# Side-chain swaps in a nanobody against a Porphyromonas DUF4878 protein

The target is a DUF4878 domain-containing protein from Porphyromonas.

Target sequence, possibly a single domain: MKRWKIGAALFAAALMAGCSSSGPKDAVKNFSENMAKQKYEEAKKYCTERTNKLVDLYGALGGEAKPNYKFTFIKDSIVEKEAWVTYLDFEDDTTTVHVVNIDNKWLVDEAIGK

Starting nanobody, numbered sequentially along the chain: ELQLVESGGGLVQAGGSLTVSCAASGDTFSIILMGWSRQAPGKERELVAEIRLDGRTRYADTVKGRFTISRDNAKNTLYLQMNSLKPEDTAMYYCAALQEGGGEYTNHWGQGTQVTVSG

Modelled complex:
Amino acid sequence: MKRWKIGAALFAAALMAGCSSSGPKDAVKNFSENMAKQKYEEAKKYCTERTNKLVDLYGALGGEAKPNYKFTFIKDSIVEKEAWVTYLDFEDDTTTVHVVNIDNKWLVDEAIGK
Amino acid sequence: ELQLVESGGGLVQAGGSLTVSCAASGDTFSIILMGWSRQAPGKERELVAEIRLDGRTRYADTVKGRFTISRDNAKNTLYLQMNSLKPEDTAMYYCAALQEGGGEYTNHWGQGTQVTVSG
């Protein structure tokens, strides 16, 4: 599996390359702050479709909201259409998440284990 | 299809201990996250604990220090050891699992097991 494949990312070249660009850091900021506030539908705007399942599970588990959480950036690494962003999450853990660029939009792509 | 069946619930006195279990059966490949939620009458469901395949755990603040989640990957069984039980721990306890296959994730839930703490 691995590769990719297959399920092939479906990308359409943007008609206009100058659309509002949030970097990988901004994608993680928006995702994590919305998750902390339990705004799950809003959080899904900043992650890939497969990550939506993780969001759905967290919502169904009923975790506590952390409405005062502020995203704290530590560092990132960006290579072409992939990025890894390290930050302090809303559980006070230092975490690194994978972010991918699909159709000129950076999206959190959290793969859990394996 | 993956099935989750909880067991071990029952009546226990305040201050006591109880272990609930969740057995996974059927298509048990790649269960990458498991967890417990609970719902008391008149309250919203709340997270109790979760454990990832790599062993990382998270706990609700209301149970930290009293509850311990663990999983036995060889038996595909999730456990929740509950110590120092309080009446407010009375709830239906639900097992959940996140399963990965073919690049997709699927959520699964059990039917729940009742824990009643009498004070």

All structures and outcomes described here are computed predictions that have not been checked by measurement.

## Glu100Tyr

Replacing Glu100 in the nanobody's CDR3 with tyrosine gives a poorer predicted binder. Neither design has a reliable placement on the target, so contacts cannot explain the difference. The starting design remains the template, the best design so far and the basis for the next candidate.

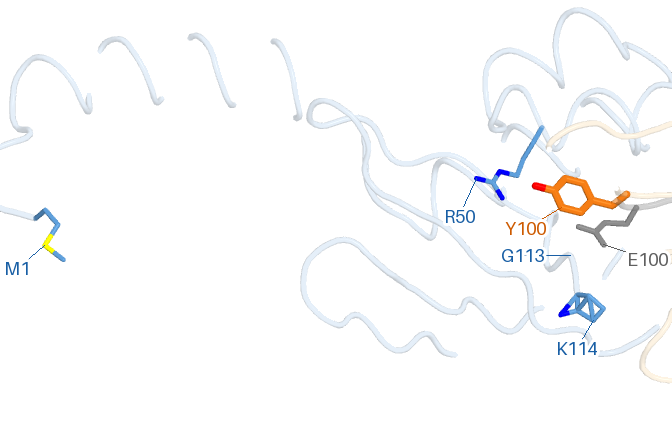
Glu100Tyr, with the old side chain in gray, the new one in orange, and target Met1, Arg50, Gly113 and Lys114 in blue. Throughout, dashed lines are the polar contacts of just the one model drawn; the discussion ignores those that don't recur across predictions.

## Ala96Val

The CDR3 swap Ala96Val is predicted to be tolerated, without benefit. Valine adds branched hydrophobic bulk, but the binding mode stays unresolved, and the template keeps alanine.

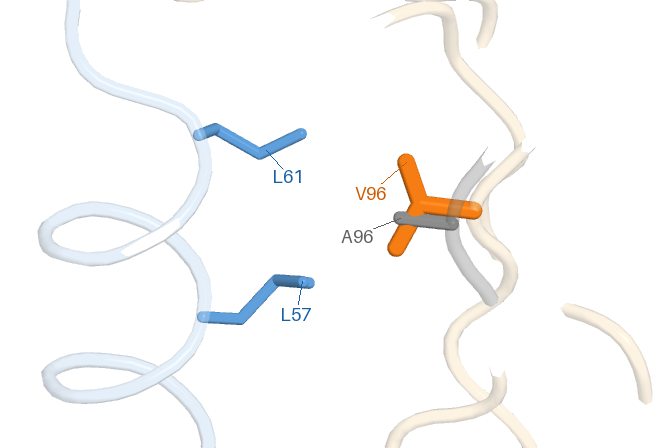
Ala96Val with target Leu57 and Leu61.

## Tyr105Gln

With glutamine in place of CDR3 Tyr105, the modelled interaction is essentially unchanged. Both poses are uncertain, so the comparison says little about the ring's value in a settled interface. Tyrosine stays.

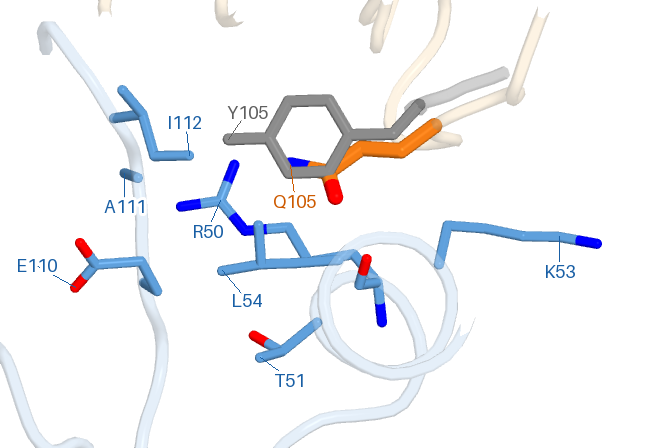
Tyr105Gln with target residues including Arg50, Lys53, Glu110 and Ala111.

## Arg56Lys

Arg56Lys, in CDR2, is predicted to boost binding, and this candidate becomes the template. The swap keeps the positive charge while replacing a broad guanidinium group with a compact amine. The nanobody now adopts a credible pose, although Lys56 only grazes target Thr95, too little contact to explain the gain.

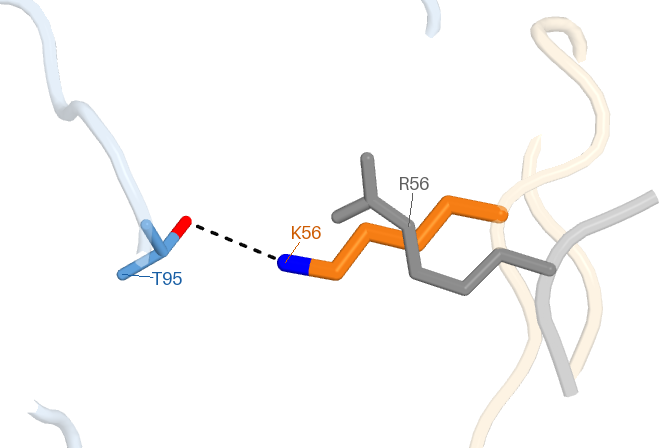
Arg56Lys with target Thr95.

## Ile32Tyr

Tyrosine at CDR1 position 32 is computed to be strongly unfavorable and is not adopted. The template's Ile32 makes a hydrophobic contact with target Ile112, whereas the candidate has no dependable pose. The ring, its hydroxyl or both may suit this nonpolar spot poorly.

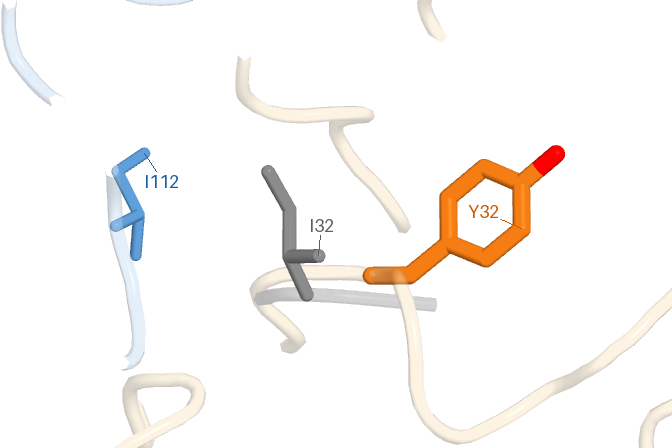
Ile32Tyr laid onto the template's pose, with target Ile112.

## Ile32Phe

Phenylalanine at the same position leaves predicted binding about level. It rests against target Ile112 as isoleucine does, although nanobody Arg58 loses its salt bridge to target Glu91. Since a plain ring is accommodated, tyrosine's hydroxyl is the likelier cause of the previous result. The template retains Ile32.

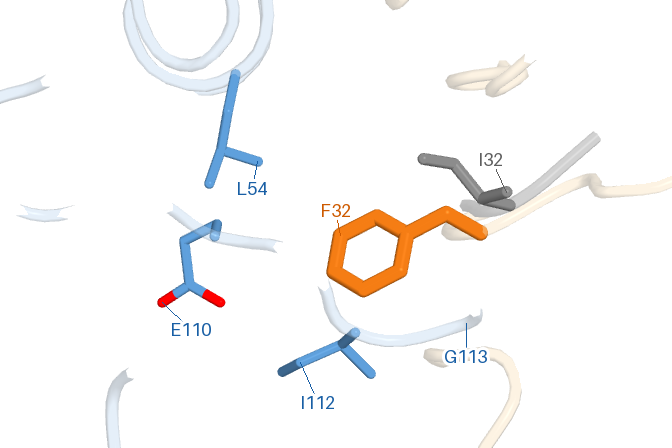
Ile32Phe with target Leu54, Glu110, Ile112 and Gly113.

## Arg58Tyr

The modelled interaction gets weaker when CDR2 Arg58 becomes tyrosine. Arginine lies against target Tyr58 and Glu91, forming a hydrogen bond with the first and a salt bridge with the second. The candidate cannot be placed reliably, plausibly because a neutral ring cannot replace that charge pairing. Arginine is kept.

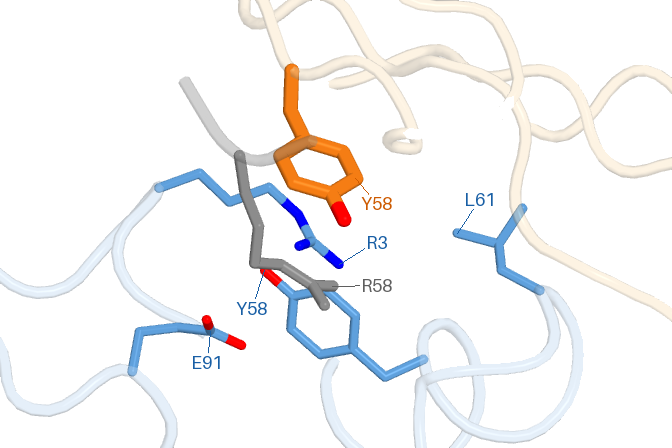
Arg58Tyr with target Arg3, Tyr58, Leu61 and Glu91.

## Asn107Met

Asn107Met, in CDR3, is computed to be neutral. Asparagine hydrogen-bonds to the backbone of target Lys53 and contacts target Leu57. Methionine gives up that bond but reaches both Leu57 and Leu61 on the target helix.

Elsewhere, nanobody Leu47 and Lys56 gain contact with target Gly63 and Asp93, respectively, while nanobody Ser37 leaves Leu61. Nanobody Arg58 stops packing against target Tyr58 and moves its salt bridge from target Glu91 to Asp89. These exchanges appear to cancel, and Asn107 stays.

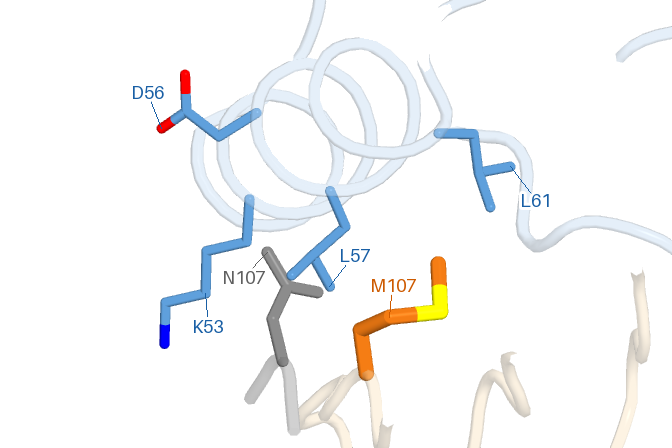
Asn107Met with target Lys53, Asp56, Leu57 and Leu61.

## Arg58Met

Methionine at nanobody position 58 is predicted to diminish binding, so the template is unchanged. Arginine's contacts with target Tyr58 and Glu91 again give way to an uncertain pose. Neither an aromatic nor a flexible hydrophobic side chain substitutes for it, suggesting that the charged, hydrogen-bonding tip matters.

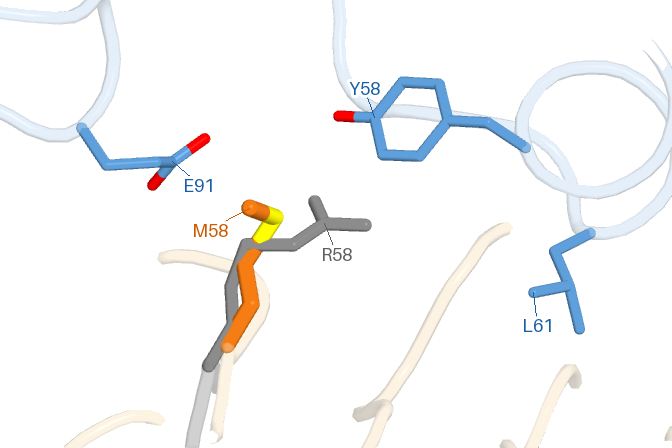
Arg58Met with target Tyr58, Leu61 and Glu91.

## Ile31Leu

The CDR1 swap Ile31Leu yields a better predicted binder and is carried forward. Neither isomer touches the target consistently, and nanobody Arg58 and Leu98 lose packing against target Tyr58 and Leu57, respectively. The contacts do not account for the improvement, though altered branching might influence the loop's shape.

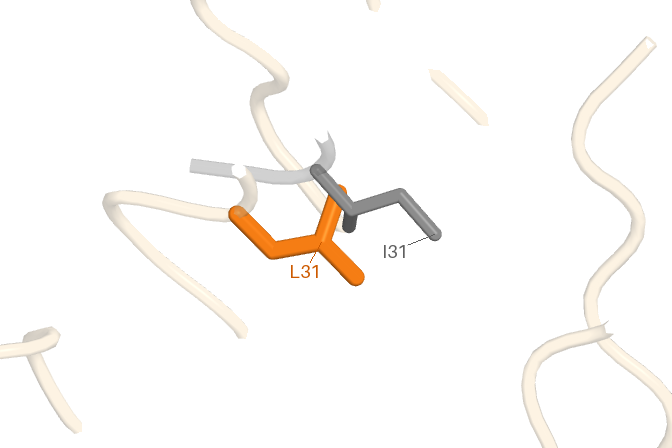
Ile31Leu, with no target residue near enough to draw.

## Leu98Arg

Changing CDR3 Leu98 to arginine is predicted to be severely damaging. Leucine sits against Lys53 and Leu54 of the target helix, and with arginine the nanobody has no well-defined placement. A positive charge is probably unwelcome beside a lysine and a hydrophobic side chain. Leu98 remains.

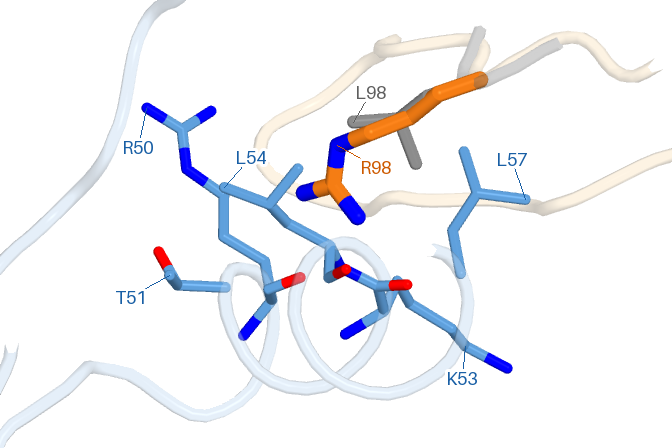
Leu98Arg laid onto the template's pose, with target Arg50, Thr51, Lys53, Leu54 and Leu57.

## Ser30Ile

With Ser30Ile in CDR1, the modelled interaction gets stronger, and the swap joins the template. Position 30 has no persistent target contact before or after, so the effect is presumably indirect. Nanobody Arg52 gains a salt bridge to target Glu110, and nanobody Arg58 gains packing and a hydrogen bond with target Tyr58. Contact between nanobody Ser37 and target Leu61 is lost.

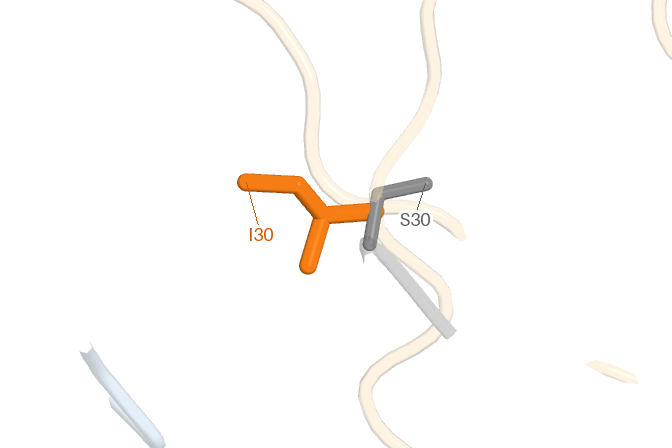
Ser30Ile, with no target residue within drawing range.

## Ala97Ile

The candidate carrying Ala97Ile in CDR3 is a much poorer predicted binder and is set aside. Both side chains merely brush target Leu57, so the extra bulk adds no useful packing. Meanwhile, nanobody Leu47 loses contact with target Gly62 and Gly63, and nanobody Lys56 no longer lies against target Asp93. The larger residue may shift how the nanobody sits.

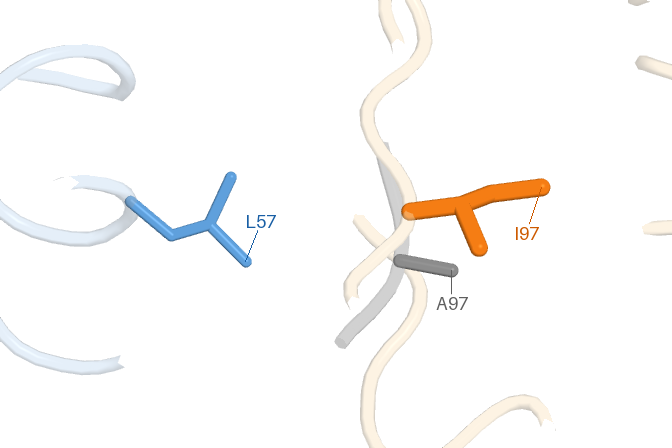
Ala97Ile with target Leu57.

## Lys56Phe

Lys56Phe is computed to be unfavorable. In the current template, this CDR2 lysine forms a salt bridge with target Asp89 and leans on target Asp93, whereas phenylalanine finds no lasting partner. Nanobody Leu47 also loses target Gly62 and Gly63, and nanobody Arg58 loses its hydrogen bond to target Tyr58. The acidic patch seems to suit an amine better than a nonpolar ring, and lysine is retained.

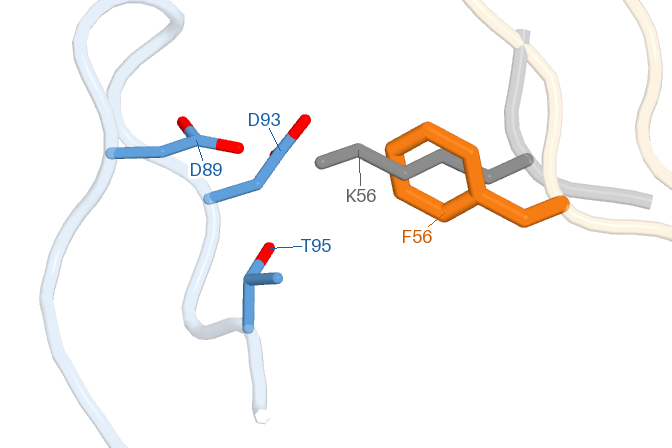
Lys56Phe with target Asp89, Asp93 and Thr95.

## Glu50Thr

Threonine in place of CDR2 Glu50 is predicted to be advantageous and enters the template. Glutamate lies against target Tyr58, while threonine only skims target Leu61. In the nanobody framework, Ser37 regains contact with Leu61, and Leu47 forms a backbone-to-backbone hydrogen bond with target Gly62.

Nanobody Arg58 exchanges its contacts with target Tyr58 for packing against target Phe90, and nanobody Lys56 loses packing against target Asp93. A shorter, uncharged residue may let the framework settle closer to the hydrophobic end of the helix.

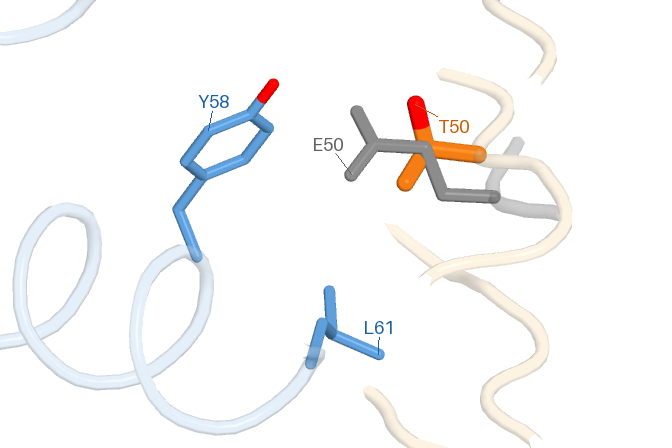
Glu50Thr with target Tyr58 and Leu61.

## Ile32Trp

Tryptophan at CDR1 position 32 weakens the modelled interaction and is not kept. Ile32 now makes only marginal contact with target Ile112, whereas tryptophan covers target Ile112 and Gly113 and hydrogen-bonds to the Ile112 backbone. Nanobody Leu33 also reaches target Leu54, and nanobody Lys56 hydrogen-bonds to target Thr95.

However, Lys56 loses its salt bridge to target Asp89, nanobody Arg58 leaves target Phe90, and nanobody Tyr105 loses its bond to the backbone of target Glu110. Nanobody Asp61 also approaches the like-charged target Glu91. The local gains appear to come at the expense of the wider interface.

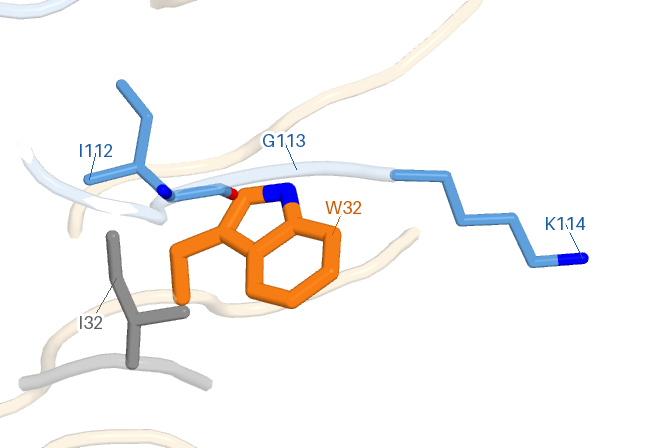
Ile32Trp with target Ile112, Gly113 and Lys114.

## Ser30Ile/Ile31Leu/Glu50Thr/Arg56Lys

The best design overall combines Ser30Ile/Ile31Leu/Glu50Thr/Arg56Lys. It is a far better predicted binder than the starting nanobody, and its interface is modelled with moderate confidence.

Final sequence: ELQLVESGGGLVQAGGSLTVSCAASGDTFILILMGWSRQAPGKERELVATIRLDGKTRYADTVKGRFTISRDNAKNTLYLQMNSLKPEDTAMYYCAALQEGGGEYTNHWGQGTQVTVSG

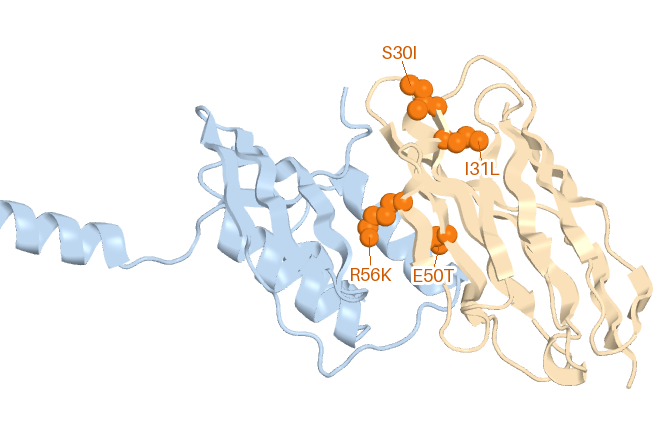
The final complex, with the target in pale blue, the nanobody in pale orange, and side chains that differ from the start as orange spheres.

The predictions favor positive side chains opposite the target's acidic residues. Nanobody Lys56 pairs with target Asp89 and Asp93, and nanobody Arg58 pairs with Asp89 while lying against target Phe90 and Glu91. Nanobody Arg52 and Lys64, neither of which is varied here, bridge to target Glu110 and Glu91, respectively. Shape appears to matter as well as charge, since lysine outperforms arginine at position 56.

Along the target helix from Arg50 to Leu61, the modelled interface relies on hydrophobic and aromatic packing from nanobody Leu47, Leu98, Tyr105 and Trp109. Nanobody Ser37, Tyr105, Asn107 and the Leu47 main chain add hydrogen bonds to the target backbone, although methionine is tolerated at 107. Around these contacts, the predictions favor a nanobody with compact, neutral threonine at 50, alanine at 97, and isoleucine or phenylalanine at 32. Its Ile30 and Leu31 seem to help indirectly.

The swaps predicted to be worth avoiding are those that remove the positive charge at nanobody position 56 or 58, introduce one at 98, add bulk at 97, or place tyrosine or tryptophan at 32. Tyrosine at 100 is also disfavored, though only tested before the pose settles.